Redesigning a minibinder against a bacterial TfoX N-terminal domain

The binder covers a face of this TfoX N-terminal domain-containing protein where strands and loops present methionines and aromatic rings, with lysines and arginines around the rim. The binder is a 74-residue helical protein whose second helix lies across that face. All structures and binding outcomes here are computed, and none comes from an experiment.

Target sequence: MKRRKGCTEQKMFGGVCFMINGNMCVGPWKGSLIVRLAKEDHEKTQSLPHAKPMDITGRVMKGWARIEPAGISDDDDLKTWIDRAAKHARSLPAK

Starting binder: MSRLKRLIKKIYRLGNEAENRDNDDALEYFGIFLYLLSFSPERIKNDDLSEKELKEYERDAESIISSLEKALAQ

The two are predicted to dock like this:
């Protein structure tokens, strides 16, 4: 469960994602995990296994990634992705 | 055109402005909007929302607009 200090749910338009201190962290999408990471790391993130650009919106969103189900099927892999996204979200000013 | 669709069109205009200015704070709000909208795009396009859902989504859109305008105004 993604219950972390400062974590809240954002619900809009019938969807849901999880925020840390008002900054986007992670969200589920059709078996995949959407993660928000630093824009500067966008290309590095795409070199990691099972990490794809977040392109479900019809636009490429730098810093955002979609982690395919194979990349999060192991609980340790899932936790690693969530920890990366949480670290980035905590590095941003609280909103 | 429904009020919700007018609000969404405004969000896209503000989002395009955020892209043109490379405004990171505004781009974050636009990204959140695009992601969350992806759960219901056809229902909105086809006016397939209940009265309760429509009012809720209008409030969601207004919240996104407020955040975008604040970020773009610096």
């Amino acid at each position: 469960m993604k219950r972390r200090k400062g974590c809240t749910e954002q619900k809009m338009f019938g969807g849901v994602c999880f925020m840390i201190n008002g900054n986007m962290c992670v969200g589920p999408w059709k078996g995949s995990l959407i993660v928000r990471l630093a824009k500067e790391d966008h290309e590095k993130t795409q070199s990691l296994p099972h990490a794809k650009p977040m392109d479900i919106t019809g636009r490429v969103m730098k810093g955002w990634a979609r982690i395919e189900p194979a990349g999060i099927s192991d609980d340790d892999d899932l936790k690693t992705w969530i920890d990366r996204a949480a670290k980035h979200a905590r590095s941003l000013p609280a909103k | 055109m429904s009020r919700l669709k007018r609000l969404i069109k405004k969000i896209y205009r503000l989002g395009n402005e955020a892209e043109n200015r490379d405004n990171d704070d505004a781009l974050e709000y636009f990204g959140i909007f695009l992601y969350l909208l992806s759960f219901s795009p056809e229902r909105i396009k086809n006016d397939d929302l209940s009265e309760k859902e429509l009012k809720e989504y209008e409030r969601d859109a207004e919240s996104i607009i407020s955040s975008l305008e604040k970020a773009l105004a610096q």

Each variant is built on, and compared with, the best design so far. Substitutions are always in the binder.

Variant 1. With phenylalanine 30 to asparagine, the complex is likely no tighter or looser than at the start. The ring in helix 2 rests against target Arg59, which asparagine only grazes. Binder Asn16 loses its hydrogen bond to that arginine, while binder Asp25 gains a salt bridge to target Lys95, perhaps compensating. Phenylalanine stays.

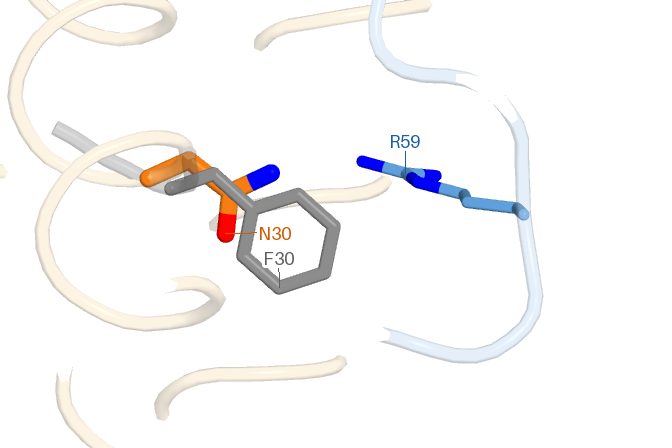
Phenylalanine 30 to asparagine beside target Arg59, with the old side chain gray, the new one orange and the target blue. Throughout, dashed lines are the polar contacts of just the one model drawn; a bond that most other predictions lack is treated as absent in the text.

Variant 2. Leucine 37 to tyrosine yields a binder predicted to be about equivalent. Both side chains pack against target Phe13 from helix 2, so the larger ring appears to add little. Leucine stays.

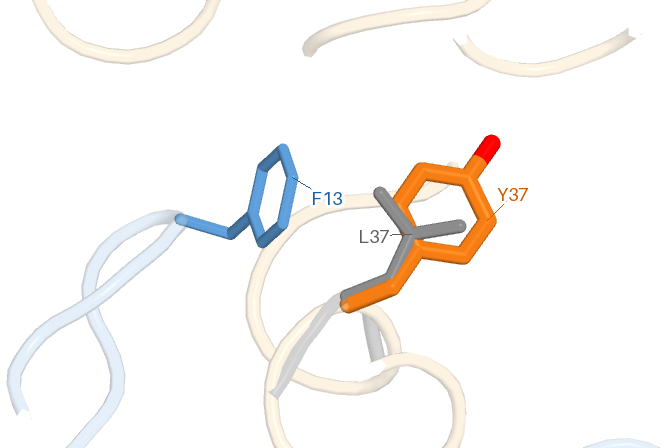
Leucine 37 to tyrosine beside target Phe13.

Variant 3. For aspartate 60 to serine, the prediction is a gain in affinity. This helix 3 position lies against target Met12 and Phe13, and serine keeps that packing while giving up a hydrogen bond to the Phe13 backbone. A small, neutral group may suit these nonpolar neighbours better than a carboxylate. Serine is carried forward.

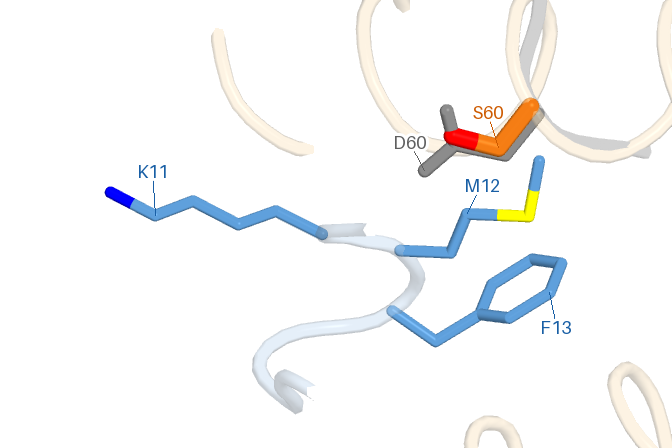
Aspartate 60 to serine with target Lys11, Met12 and Phe13.

Variant 4. With tyrosine 35 to arginine, the binder is predicted to grip far worse. The tyrosine reaches from helix 2 into a hydrophobic patch that includes target Cys17, Met24, Ile34 and Trp64, and hydrogen-bonds to the backbone of target Pro28. Arginine gives no reliable bound structure, plausibly because burying a charge there is costly. Tyrosine stays.

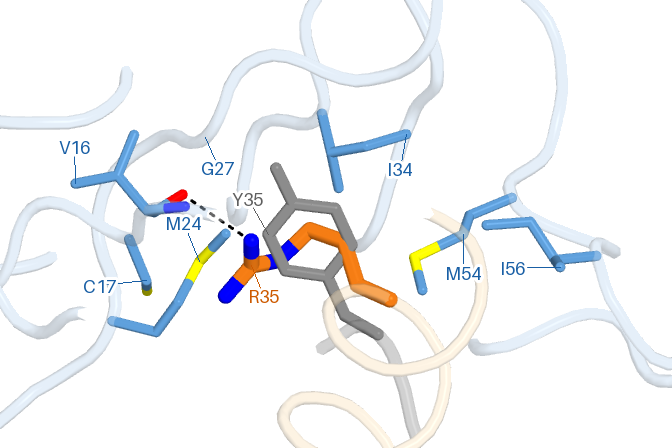
Tyrosine 35 to arginine among target Cys17, Met24, Ile34 and their neighbours.

Variant 5. Glutamate 28 to glutamine, phenylalanine 33 to tyrosine and tyrosine 35 to tryptophan are together expected to make binding much weaker. Glutamine trades a salt bridge to target Arg36 for a hydrogen bond, and the new tyrosine still meets target Phe13. Tryptophan occupies the hydrophobic patch without bonding to the target's Pro28 backbone. Its bulk may matter, but the effects cannot be separated. None is kept.

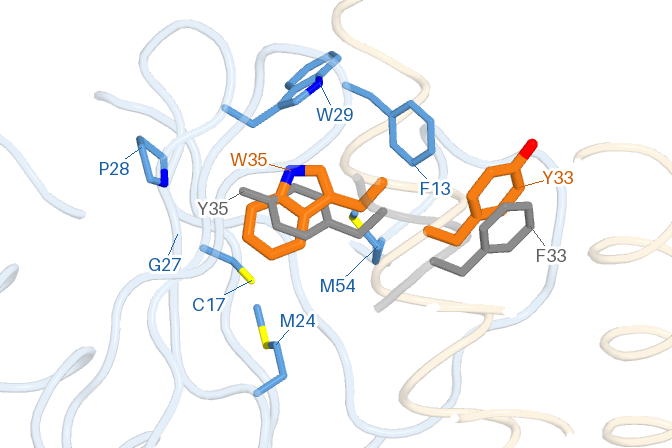
Tyrosine 35 to tryptophan and phenylalanine 33 to tyrosine, with target Phe13, Met24, Trp29 and nearby residues.

Variant 6. Aspartate 47 to glutamate shifts predicted binding sharply for the worse. Neither residue, in a binder loop, makes lasting contact with the target, and the contacts do not explain the loss. Aspartate stays.

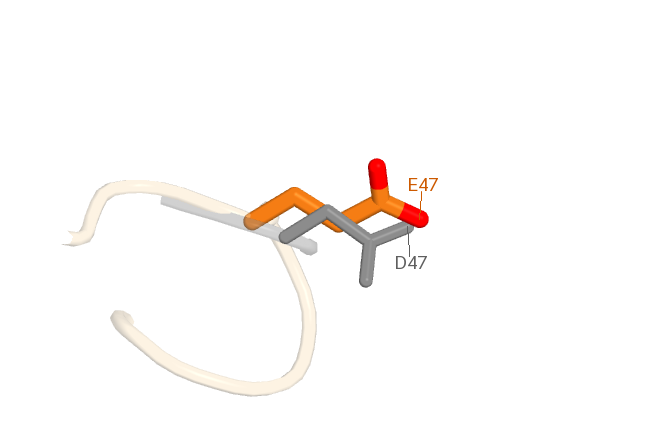
Aspartate 47 to glutamate, with no target residue close enough to draw.

Variant 7. With tyrosine 29 to glutamine, leucine 36 to tryptophan and phenylalanine 39 to tyrosine, the complex is likely much looser. Glutamine largely lets go of target Lys95. Tryptophan reaches target Gln10 and Phe13 but leaves Gly15 and Val16, where leucine lies, and the new tyrosine adds a hydrogen bond to the target's Pro28 backbone. Tryptophan may be too large for its site, though it is not tested alone. All are dropped.

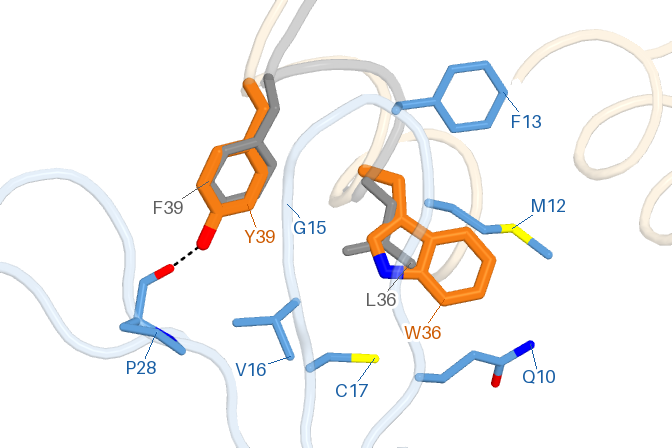
Phenylalanine 39 to tyrosine and leucine 36 to tryptophan, with target Met12, Gly15, Pro28 and their neighbours.

Variant 8. Glutamate 19 to histidine, leucine 34 to tyrosine and tyrosine 35 to threonine yield a binder predicted to be tighter. In helix 1, histidine packs against target Arg59 in place of a salt bridge, and binder Asn20 gains a hydrogen bond to that arginine. Position 34 turns from target Thr57 and Arg59 to Trp29, Met54 and Ile56, while threonine touches just Gly27 and Ile34. The new ring thus seems to take over part of the surface the old one vacates. Credit belongs to the set, which is carried forward.

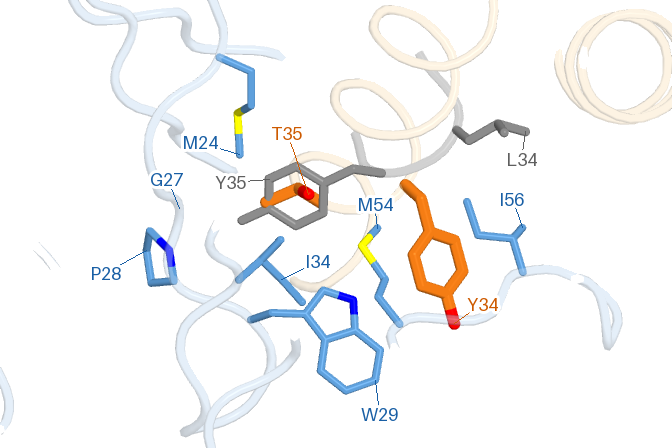
Tyrosine 35 to threonine and leucine 34 to tyrosine, with target Gly27, Trp29, Ile34, Met54, Ile56 and nearby residues.

Variant 9. For serine 60 to lysine, the prediction is a large loss of affinity. Lysine still contacts target Met12 and Phe13, but binder Tyr57 loses its hydrogen bond to the Phe13 backbone. A long, charged chain probably crowds this spot. Serine stays.

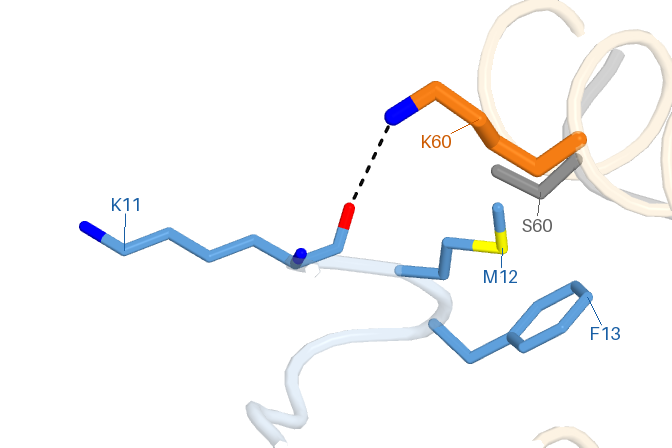
Serine 60 to lysine with target Lys11, Met12 and Phe13.

Variant 10. With tyrosine 34 to phenylalanine, phenylalanine 39 to methionine and alanine 61 to arginine, the modelled grip is far worse. Position 34 slips from target Trp29 toward Thr57, methionine retains only target Gly15, and arginine scarcely meets target Phe13, against which alanine packs. Binder Phe33 also leaves Phe13. Looser packing at either aromatic residue could be responsible, and none of the substitutions is kept.

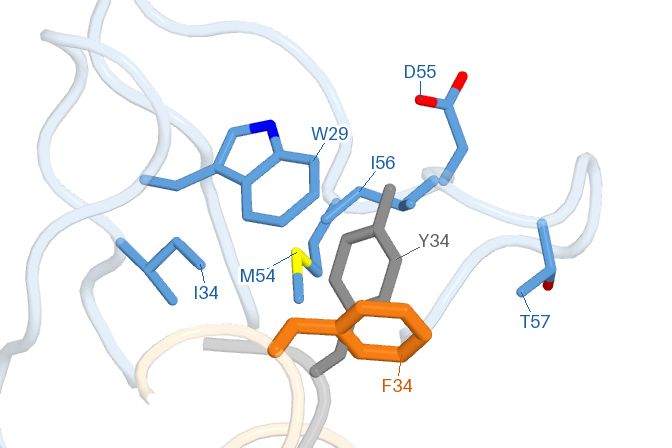
Tyrosine 34 to phenylalanine with target Trp29, Met54, Ile56, Thr57 and their neighbours.

Variant 11. There is reason to expect that serine 60 to tyrosine makes binding much weaker. The ring packs against target Met12 and Phe13, but binder Tyr57 again loses its hydrogen bond to Phe13, and binder Ala61 loses contact with it. Since tyrosine is neutral, size looks like the problem it shares with lysine. Serine stays.

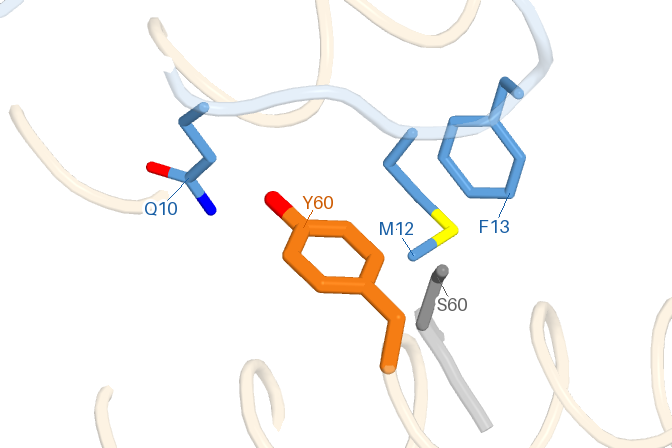
Serine 60 to tyrosine with target Gln10, Met12 and Phe13.

Variant 12. Threonine 35 to serine leaves predicted binding about where it was. Without the methyl group, the side chain only brushes target Gly27, Ile34 and their neighbours. With binder Tyr34 in place, filling this patch from position 35 seems unnecessary. Threonine stays.

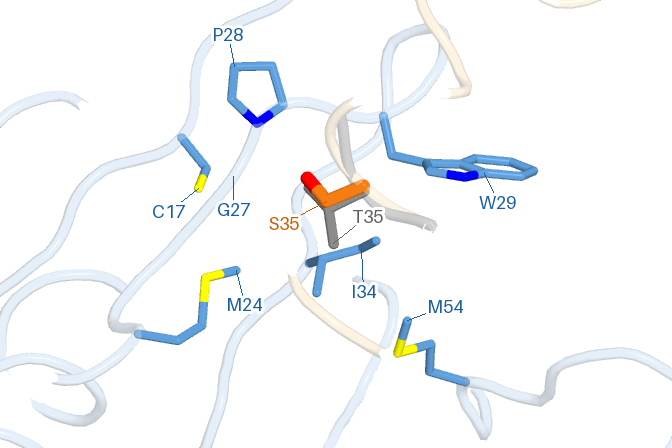
Threonine 35 to serine among target Met24, Gly27, Ile34 and surrounding residues.

Variant 13. With aspartate 22 to tyrosine, the complex is likely far looser. The aspartate, in the loop before helix 2, forms a salt bridge with target Lys39 that tyrosine cannot make. No trustworthy bound structure emerges, so the cause could be the lost charge or a disturbed loop. Aspartate stays.

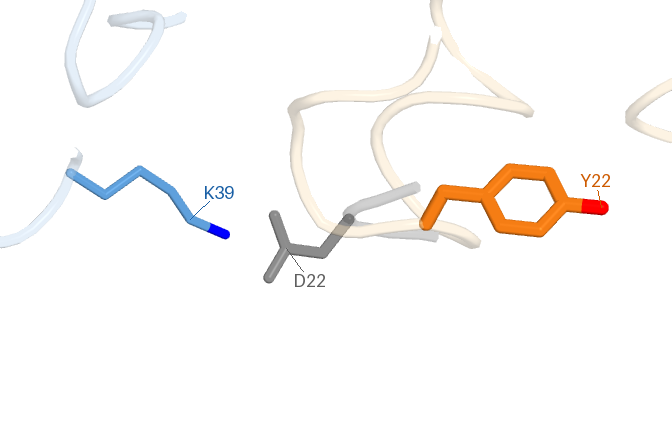
Aspartate 22 to tyrosine beside target Lys39.

Variant 14. Phenylalanine 39 to glutamate yields a binder with about the same predicted affinity. The ring covers target Gly14, Gly15 and Pro28, whereas glutamate lies against target Lys30. Binder Tyr34 and Ser38 gain hydrogen bonds to target Trp29 and Lys30 respectively, which may offset the lost packing. Phenylalanine stays.

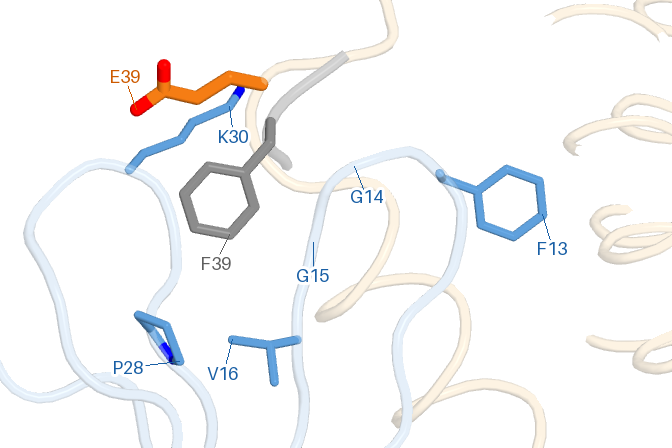
Phenylalanine 39 to glutamate with target Gly14, Gly15, Pro28, Lys30 and nearby residues.

Variant 15. For tyrosine 12 to lysine, tyrosine 34 to alanine and tyrosine 57 to aspartate, the prediction is a loss of affinity. Lysine abandons target Ile56 and Thr57, alanine keeps Ile56 but not Trp29 or Met54, and aspartate touches target Phe13 without the backbone hydrogen bond. Each ring's removal may contribute, and the tyrosines stay.

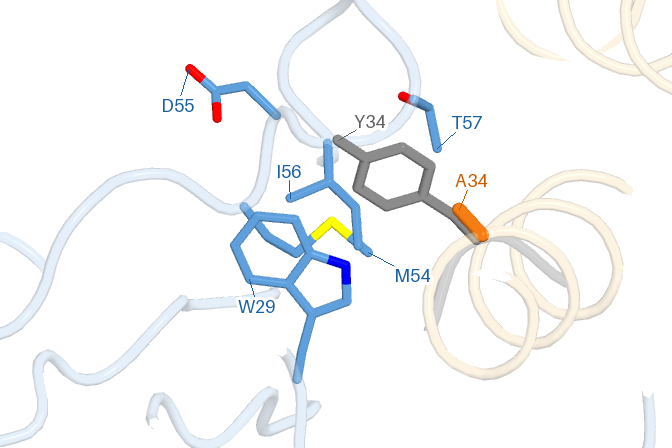
Tyrosine 34 to alanine with target Trp29, Met54, Ile56 and their neighbours.

Variant 16. With glutamate 28 to histidine, the binder is predicted to grip better. This helix 2 residue gives up salt bridges to target Arg36 and Lys95 but keeps its hydrogen bond to the backbone of target Met24. The ring packs against all of these and target Asn23, suggesting that close fit is worth more here than charge pairing. Histidine is carried forward.

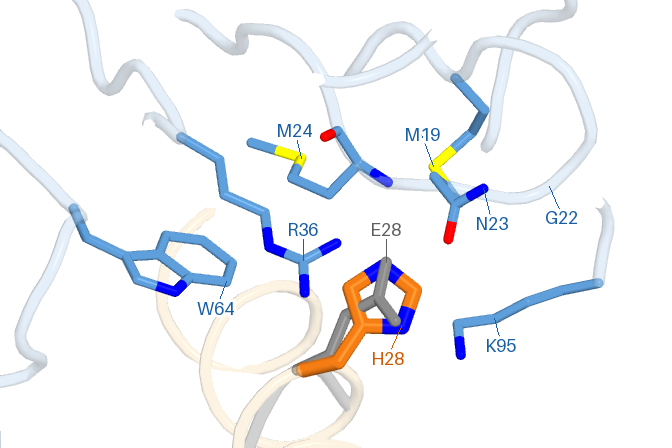
Glutamate 28 to histidine among target Asn23, Met24, Arg36, Lys95 and nearby residues.

Variant 17. Aspartate 22 to glutamate, leucine 27 to arginine and serine 60 to arginine are expected to make binding much weaker. Glutamate keeps the charge yet misses target Lys39. Binder Arg27 exchanges packing on target Met61 for a hydrogen bond to the Val60 backbone, and binder Arg60 loses target Phe13. The result fits earlier losses at positions 22 and 60 without isolating either. None is kept.

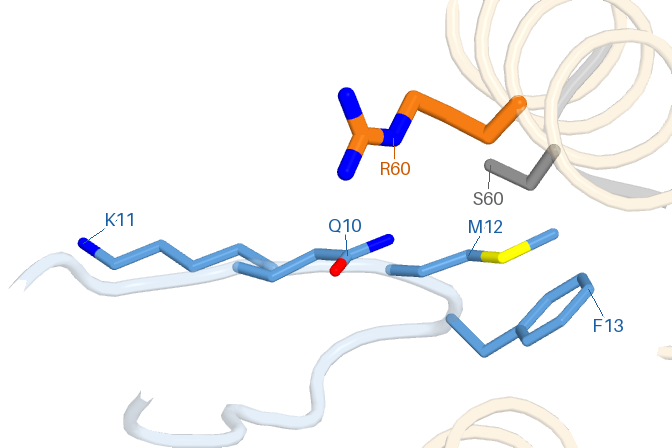
Serine 60 to arginine with target Gln10, Lys11, Met12 and Phe13.

Variant 18. Aspartate 25 to glutamate leaves predicted binding essentially unchanged. The helix 2 aspartate pairs with target Lys95, while glutamate finds no stable partner, so this salt bridge appears dispensable. Aspartate stays.

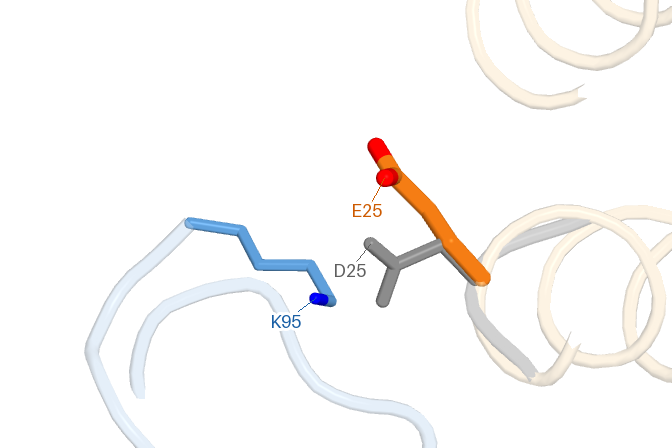
Aspartate 25 to glutamate beside target Lys95.

The best design overall is variant 16, which carries His19, His28, Tyr34, Thr35 and Ser60. It has a confidently modelled interface and is predicted to bind far better than the start.

Final binder: MSRLKRLIKKIYRLGNEAHNRDNDDALHYFGIFYTLLSFSPERIKNDDLSEKELKEYERSAESIISSLEKALAQ

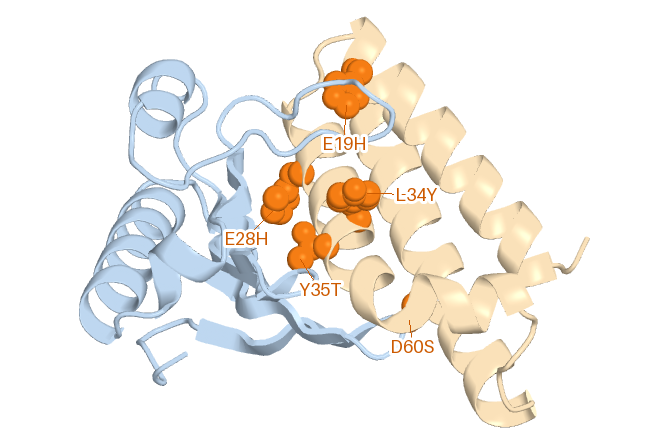
The final complex, with the target pale blue, the binder pale orange and the changed side chains as orange spheres.

For this target, the predictions favor a largely nonpolar helix 2 with polar contacts at the rim. Binder Ile32 and Leu36 cover the target's strands, while Phe33, Leu37 and Tyr57 gather around target Phe13, with Tyr57 also bonding to the loop backbone. Beside them, position 60 does best small and neutral. Tyrosine at 34, against target Trp29, Met54 and Ile56, goes with a small residue at 35, though that pairing arrives together with His19 and is never isolated. Position 28 favors histidine, and position 22 an aspartate facing target Lys39.

Positions 25, 30, 37 and 39 tolerate the single substitutions tried. The predictions argue against bulk at 60, arginine at 35, replacing Asp22, and removing the tyrosines at 12, 34 and 57 together. They also favor keeping Asp47, although it makes no steady contact with the target.